The binder covers a patch of helices and loops on the TipAS antibiotic-recognition domain-containing protein from Mycolicibacterium. Leucine, methionine and tyrosine side chains give the helical part a nonpolar character, while arginines in both helices and loops add positive charge.

Target sequence: MLESSDANPGVPTVNASEAITLYLEHYPGRNDAEFLARYGADHTPAAEQLVRELLAEAMTVQPDWTRMSLNDAGDHVQSVMHERHPELSAEALASIGNYYTYLMR

The binder is an antibody Fv with this starting sequence: VH: QVQLVQSGAEVKKPGASVKVSCKASGYNFEFYFIHWVRQAPGQGLEWMGEIEALFVIINYNEKFKSRVTMTRDTSTSTVYMELSSLRSEDTAVYYCAREDGDIPFDLWGQGTTVTVSS VL: DIQMTQSPSSLSASVGDRVTITCRASQGIDDDLAWYQQKPGKAPKLLIYSADKLATGVPSRFSGSGSGTDFTFTISSLQPEDIATYYCQQYYKLPWTFGQGTKLEIK

All complex structures are predictions, and effects on binding are inferred from computed assessments of their interfaces, not from experiment. Numbering is sequential along each chain. Binder residues are labelled heavy or light, and all others belong to the target. Each candidate is made from the best design so far, called the reference, and compared with it.

## Candidate 1: Two arginines

The first mutations are heavy N28R and F33R. Heavy Asn28 only grazes Asp32, whereas heavy Phe33 rests against Tyr102, Leu103 and Arg105. The candidate ranks worse than the starting design.

Heavy Arg28 forms salt bridges with Asp32 and Glu48, and heavy Arg33 hydrogen-bonds to the backbone of Tyr102 and Leu103. However, they lie near Arg52 and Arg105, respectively. Repulsion and the loss of aromatic packing probably outweigh the new bonds.

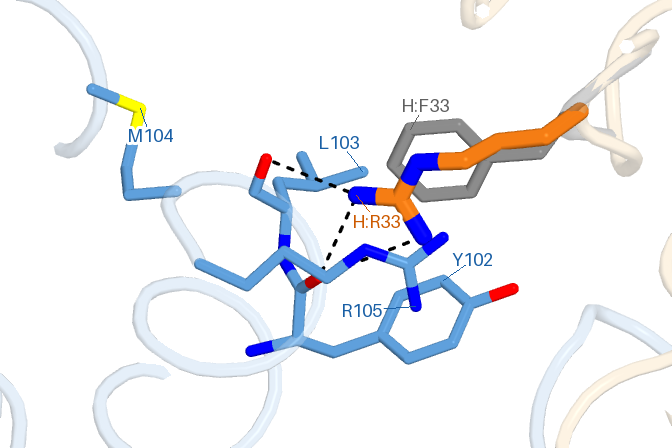
Heavy F33R is shown with the old side chain in gray, the new one in orange, and target Tyr102, Leu103, Met104 and Arg105 in blue. Dashes in these pictures mark polar contacts in a single prediction; the text counts only contacts that most of the models share.

## Candidate 2: Two hydroxyl groups

Heavy F31Y alters a ring that touches Tyr23, Pro28 and Arg52, and heavy F55Y one that lies against Leu55, Ala56, Met59 and Leu103. This candidate is predicted to bind more tightly and becomes the reference.

Heavy Tyr31 contacts Pro28, Gly29 and Arg52 and hydrogen-bonds to Glu48, with a backbone hydrogen bond to Tyr27. Heavy Tyr55 keeps Met59 and Leu103 and hydrogen-bonds to Tyr99. Adding polar bonds while retaining the rings plausibly more than repays a lost salt bridge between heavy Glu30 and Arg52.

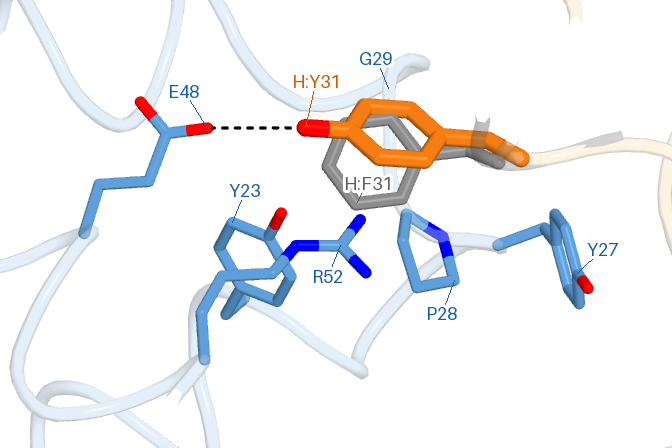
Heavy F31Y appears with target Tyr23, Tyr27, Pro28, Gly29, Glu48 and Arg52.

## Candidate 3: All three heavy loops

Heavy F33P, Y55S, G101S and D102G come together. They replace two rings that meet Leu103, a glycine whose backbone bonds to Tyr102, and an aspartate paired with Arg30. The result ranks far worse.

The binder cannot be placed reliably on the target, so its new contacts are unknown. Removing two aromatic groups and a salt bridge may leave too little to define the interface.

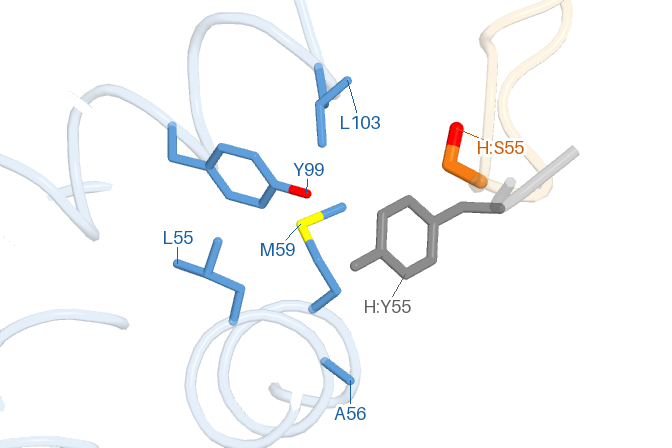
Heavy Y55S is laid onto the reference's pose beside target Leu55, Ala56, Met59, Tyr99 and Leu103.

## Candidate 4: Nonpolar groups in CDR-H3

Heavy E99L replaces a glutamate that hydrogen-bonds to Tyr102 and pairs with Arg105, while heavy G101F replaces the glycine bonded to Tyr102. Predicted binding is far weaker.

Heavy Phe101 reaches Tyr27, Pro28 and Tyr102, but heavy Leu99 hardly meets either former partner. The added nonpolar contact apparently cannot substitute for a well-placed carboxylate.

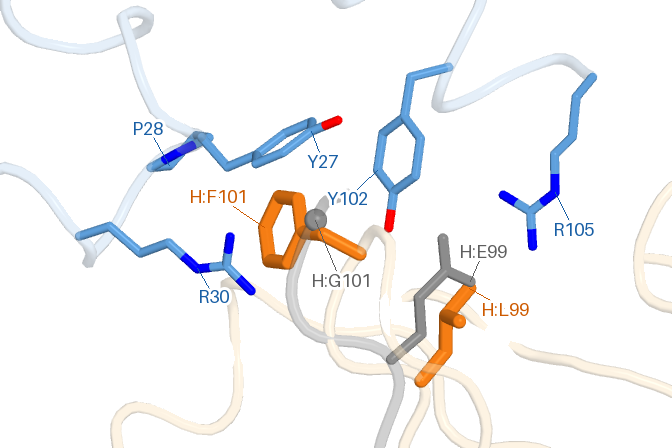
Heavy G101F and E99L are drawn with target Tyr27, Pro28, Arg30, Tyr102 and Arg105.

## Candidate 5: Charge and size in CDR-H2

Heavy E50R reverses a charge paired with Arg105, and heavy Y55N shortens the side chain that meets Met59, Tyr99 and Leu103. The pair ranks far worse than the reference.

Heavy Arg50 bonds to the backbone of Arg105 but brings like charges together, and heavy Phe33 and light Leu94 lose their packing against that arginine. Heavy Asn55 retains only Met59. Repulsion and reduced coverage probably both contribute.

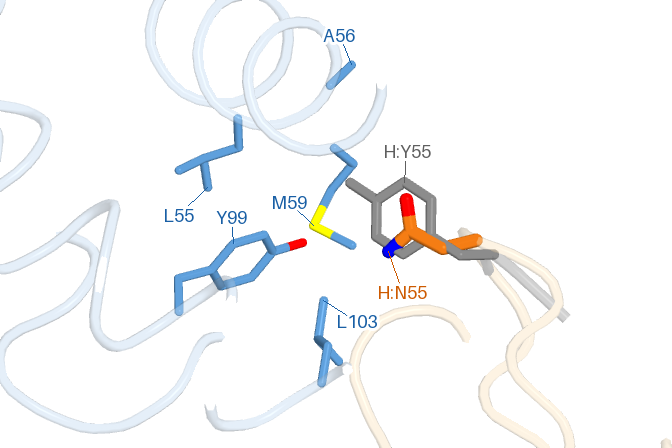
Heavy Y55N is shown beside target Leu55, Ala56, Met59, Tyr99 and Leu103.

## Candidate 6: CDR-H3 and CDR-L2

Heavy P104G and light D52S change residues with no lasting target contact. Predicted binding is essentially unchanged, and the reference stays.

Neither replacement engages the target. Elsewhere, hydrogen bonds to Tyr27, Tyr99 and Tyr102 disappear, while heavy Tyr32 settles against Pro28 and light Trp96 against Arg105. These shifts may roughly cancel.

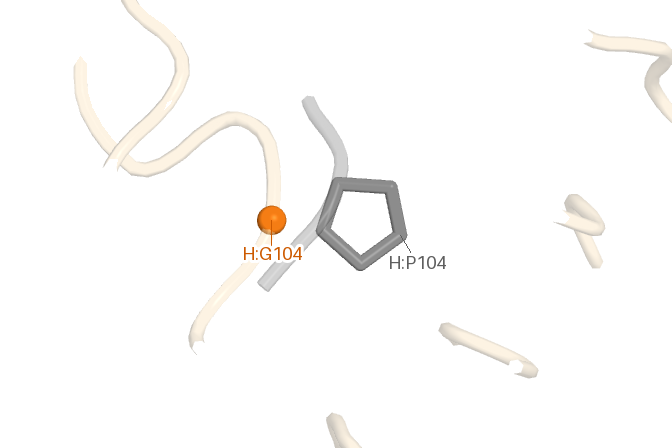
Heavy P104G has no target residue close enough to be drawn.

## Candidate 7: Histidine, glutamines and tryptophan

This candidate combines heavy Y32H, G101Q and I103Q with light L94W. Heavy Tyr32 skims the stretch from Tyr27 to Arg30, heavy Gly101 bonds to Tyr102, heavy Ile103 grazes Arg30, and light Leu94 leans on Arg105. The combination ranks worse.

Heavy His32 meets Pro28, and heavy Gln101 contacts His26 and bonds to the Tyr27 backbone. The other two replacements keep their predecessors' contacts. Heavy Asp102, although not mutated, loses its salt bridge to Arg30, which may explain the decline.

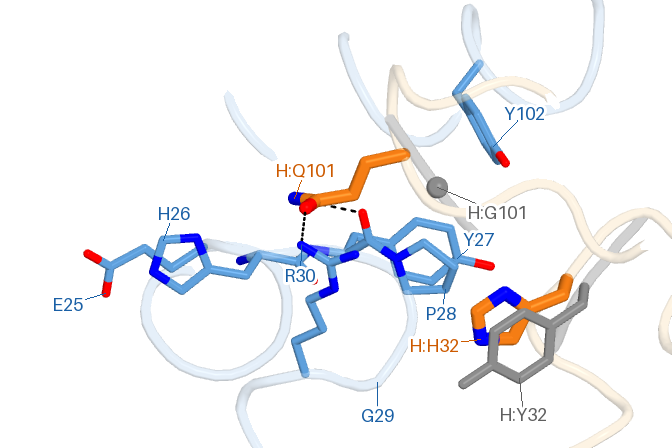
Heavy G101Q and Y32H appear with target Glu25 through Arg30 and Tyr102.

## Candidate 8: Redistributing charge

Heavy Y31R, E50N and G101Y accompany light L94I. Heavy Tyr31 spans Tyr27 to Gly29, Glu48 and Arg52, heavy Gly101 bonds to Tyr102, and heavy Glu50 and light Leu94 both contact Arg105. The candidate is predicted to bind more weakly.

Heavy Arg31 pairs with Asp32 and Glu48 but sits near Arg52, and heavy Tyr101 covers Tyr27, Pro28 and Tyr102. Heavy Asn50 and light Ile94 largely release Arg105, a loss that the additions seem unable to offset.

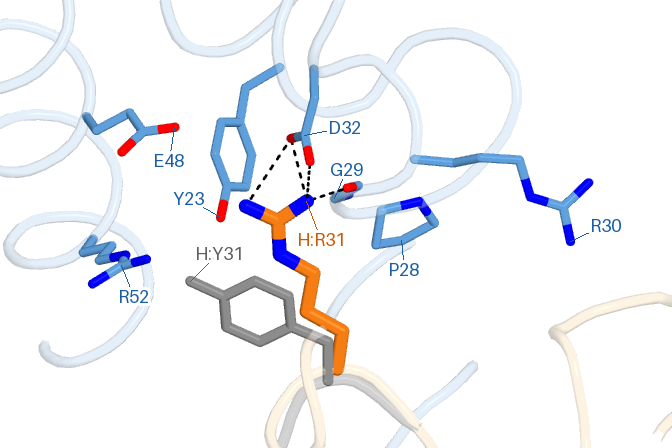
Heavy Y31R is drawn among target residues including Gly29, Asp32, Glu48 and Arg52.

## Candidate 9: Isoleucine and tryptophan

Heavy F33I replaces the ring against Tyr102, Leu103 and Arg105, and heavy N59W enlarges a residue that just reaches Arg105. Together they rank worse.

Heavy Ile33 keeps only Tyr102, and heavy Trp59 remains marginal despite its size. A branched side chain probably cannot span the surface that the flat ring covers.

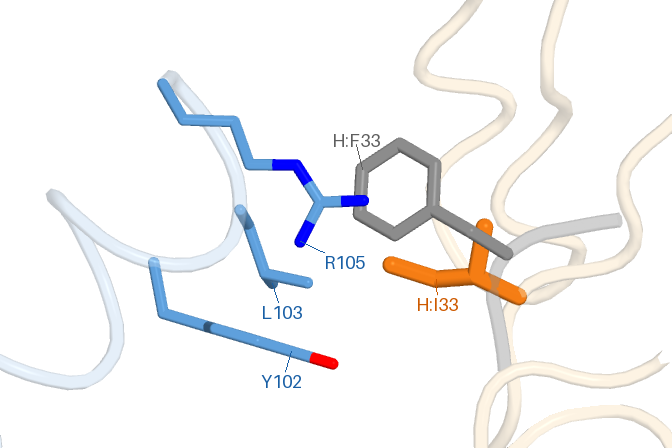
Heavy F33I is shown with target Tyr102, Leu103 and Arg105.

## Candidate 10: Exchanging glutamate and leucine

The mutations are heavy E52L, L54E and F105L, with light A55Q. Heavy Glu52 lies against Leu103, heavy Leu54 brushes Arg52, and the other two residues make no persistent contact. The candidate ranks better, and all four mutations pass into the reference.

Heavy Leu52 now offers Leu103 a nonpolar partner, while heavy Glu54 forms a salt bridge with Arg52. The other replacements stay off the target. Better matching of local chemistry is the likely cause, although no mutation is tested alone.

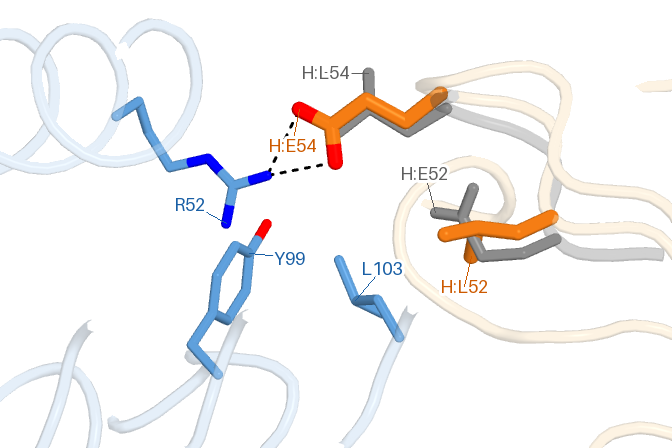
Heavy L54E and E52L appear beside target Arg52, Tyr99 and Leu103.

## Candidate 11: Replacing two tyrosines

Heavy Y32F alters a ring that now rests on Pro28. Heavy Y55I replaces one that covers Ala56, Met59, Tyr99 and Leu103 and hydrogen-bonds to Tyr99. Binding is predicted to weaken.

Heavy Phe32 preserves the Pro28 contact, but heavy Ile55 holds only Met59. Its shorter reach and missing hydroxyl make it the likelier source of the loss.

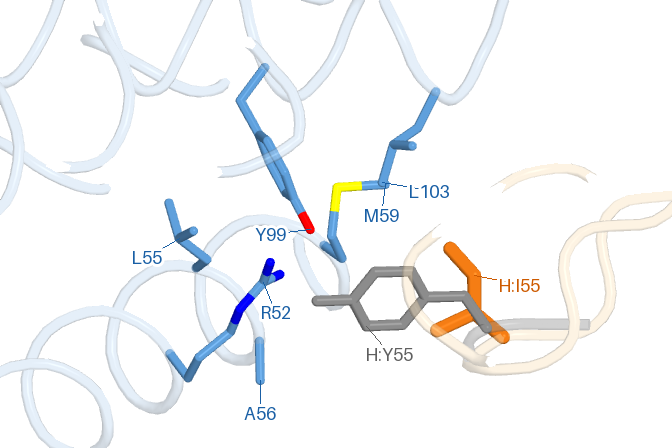
Heavy Y55I is drawn with target residues including Ala56, Met59, Tyr99 and Leu103.

## Candidate 12: Three rings and an isoleucine

Heavy Y32K, F33L and I57V join light W96L. Heavy Tyr32 touches Pro28, heavy Phe33 touches Leu103 and Arg105, heavy Ile57 meets Leu103, and light Trp96 grazes Arg105. This set ranks far worse.

Heavy Lys32 gains a salt bridge to Asp32, but the other three replacements make faint contact or none. The packing around Leu103 and Arg105 seems to matter more than the extra charge pair.

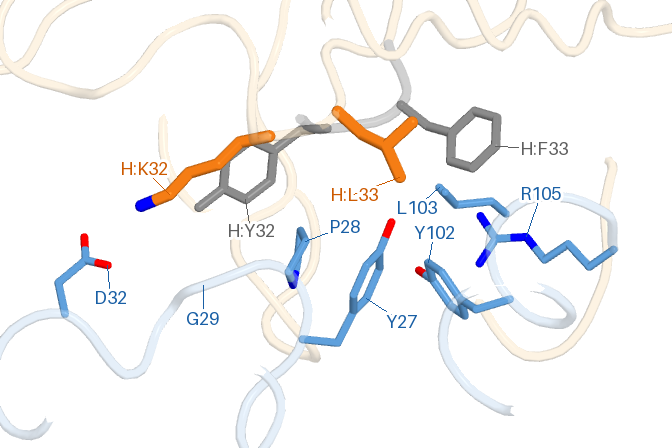
Heavy Y32K and F33L are shown with target residues including Pro28, Asp32, Tyr102, Leu103 and Arg105.

## Candidate 13: CDR-H3 and CDR-L1

Heavy P104G returns alongside light D31S, and neither original residue holds on to the target. The ranking is about the same, so the reference is retained. Both replacements also lack steady contacts, consistent with an undisturbed interface.

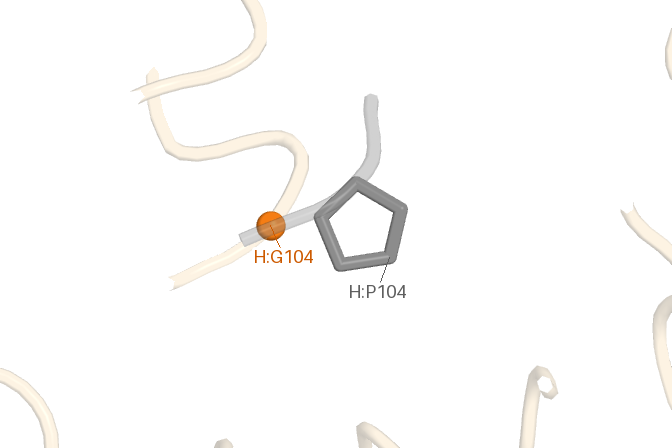
Heavy P104G is shown with no target residue near enough to include.

## Candidate 14: Two amides

Heavy F33N removes the ring against Leu103 and Arg105, and heavy E50Q neutralizes a salt-bridge partner of Arg105. The candidate is predicted to bind far more weakly.

Heavy Asn33 only skims Tyr102 and Leu103, and heavy Gln50 scarcely reaches Leu103. Neutral amides apparently supply neither the broad surface nor the negative charge that suits Arg105.

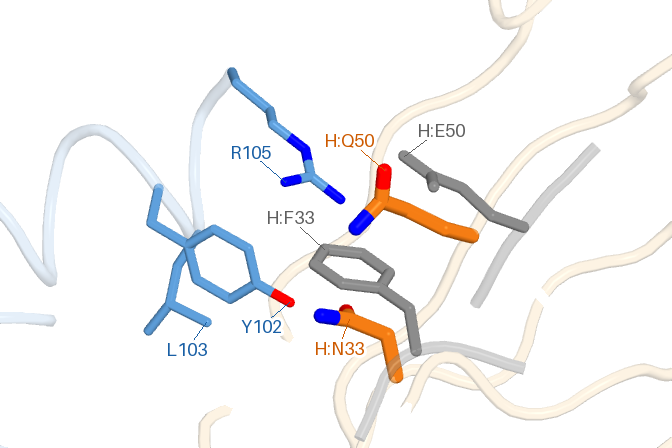
Heavy F33N and E50Q appear with target Tyr102, Leu103 and Arg105.

## Candidate 15: CDR-H1 and CDR-H3

Heavy E30L is paired with heavy P104G. Neither original residue has a stable contact in the reference, although heavy Glu30 pairs with Arg52 in the starting design. Predicted binding holds level, and neither mutation is kept.

The replacements gain no contacts. The glutamate may be dispensable because heavy Glu54 now partners Arg52.

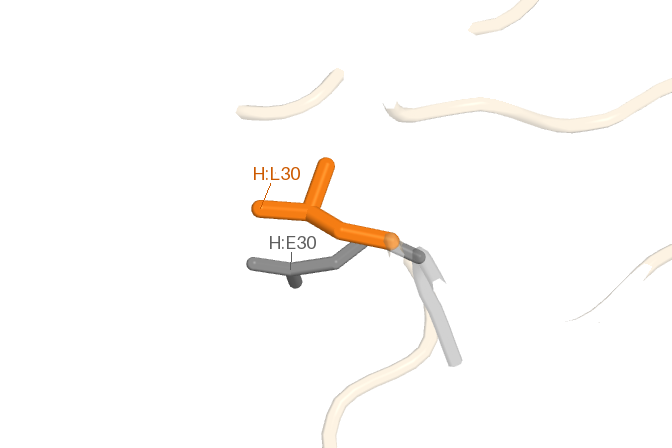
Heavy E30L has no target residue within drawing range.

## Candidate 16: CDR-H2 and CDR-L3

Heavy V56G and light Y91R alter residues that do not consistently touch the target. The candidate ranks about level with the reference, which stays. Neither new residue engages the target, which probably explains the tolerance for changes in size and charge.

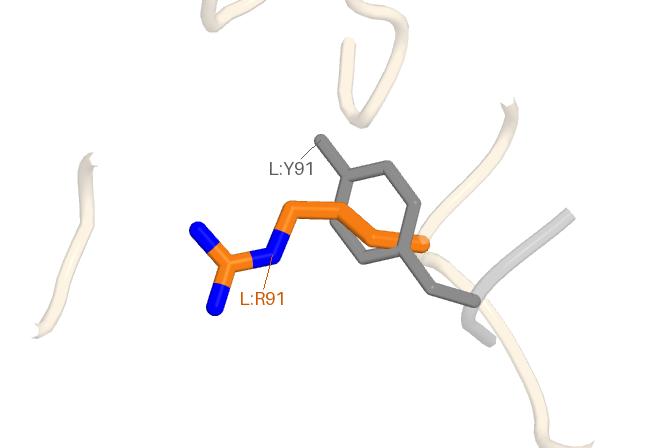
Light Y91R appears with no target residue close enough to show.

## Candidate 17: Amides in CDR-H1 and CDR-H2

Heavy Y31N replaces a ring lying against Arg52, and heavy L52Q a leucine against Leu103. The outcome is weaker predicted binding.

Heavy Asn31 touches Pro28 and hydrogen-bonds to Arg52, and heavy Gln52 still meets Leu103. Contact persists, but the amides probably bury less nonpolar surface and cost more to strip of water.

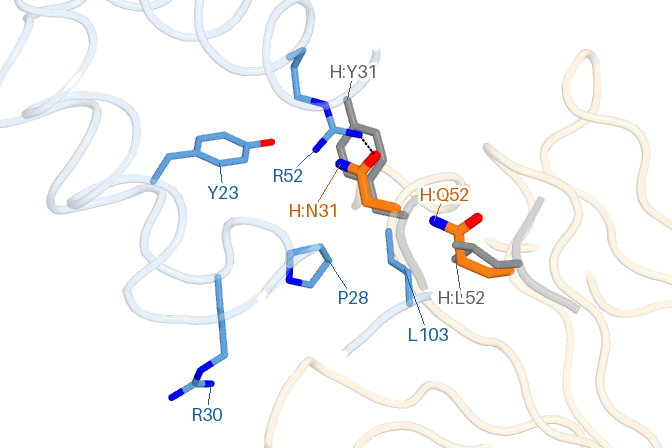
Heavy Y31N and L52Q are drawn with target Tyr23, Pro28, Arg30, Arg52 and Leu103.

## Candidate 18: Glycine and a charge reversal

Heavy P104G now comes with light K93E, again at positions without sustained target contact. The candidate ranks better and becomes the reference.

Neither replacement gains a contact, so direct interactions do not explain the result. Heavy P104G also occurs in three candidates with unchanged rank, which hints that the charge reversal helps, perhaps through long-range attraction to the target's arginines. Light K93E is never tested alone, however.

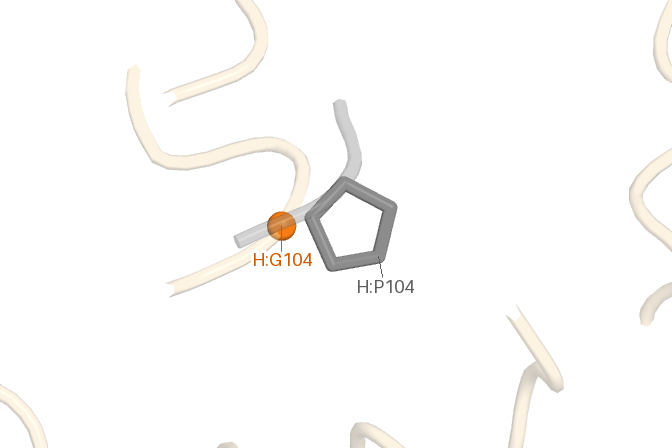
Heavy P104G is drawn without target residues, none being close enough.

## The resulting interface

Candidate 18 is the best design overall. It ranks far better than the start, and its interface is predicted with confidence. It carries heavy F31Y, E52L, L54E, F55Y, P104G and F105L, with light A55Q and K93E.

Final sequence: VH: QVQLVQSGAEVKKPGASVKVSCKASGYNFEYYFIHWVRQAPGQGLEWMGEILAEYVIINYNEKFKSRVTMTRDTSTSTVYMELSSLRSEDTAVYYCAREDGDIGLDLWGQGTTVTVSS VL: DIQMTQSPSSLSASVGDRVTITCRASQGIDDDLAWYQQKPGKAPKLLIYSADKLQTGVPSRFSGSGSGTDFTFTISSLQPEDIATYYCQQYYELPWTFGQGTKLEIK

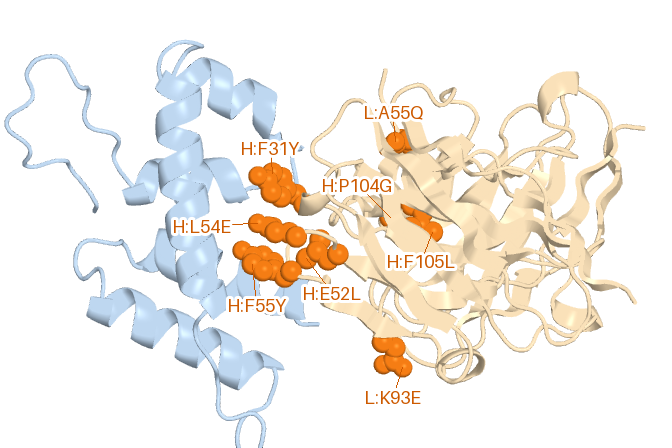
The whole final complex shows the target in pale blue and the binder in pale orange, with side chains that differ from the start as orange spheres.

The predictions favor a binder that meets this target's arginines with carboxylates and covers the surface around Leu103 with sizeable nonpolar groups. Heavy Glu50 and Glu99 pair with Arg105, heavy Glu54 with Arg52, and heavy Asp102 with Arg30, which heavy Asp100 also touches. Heavy Phe33, Leu52, Tyr55 and Ile57 surround the target's Leu103, while light Leu94 flanks Arg105.

Aromatic rings are favored at heavy positions 31, 33 and 55, with phenylalanine at 33 and tyrosine at the other two, although the tyrosines' early hydrogen bonds do not appear in the final model. The changes to avoid, judging from mutations made in combination, are shrinking those rings, removing the acids around Arg105, and placing positive charge beside Arg52 or Arg105. New contacts with Asp32 or the loop around Tyr27 are not predicted to repay such losses.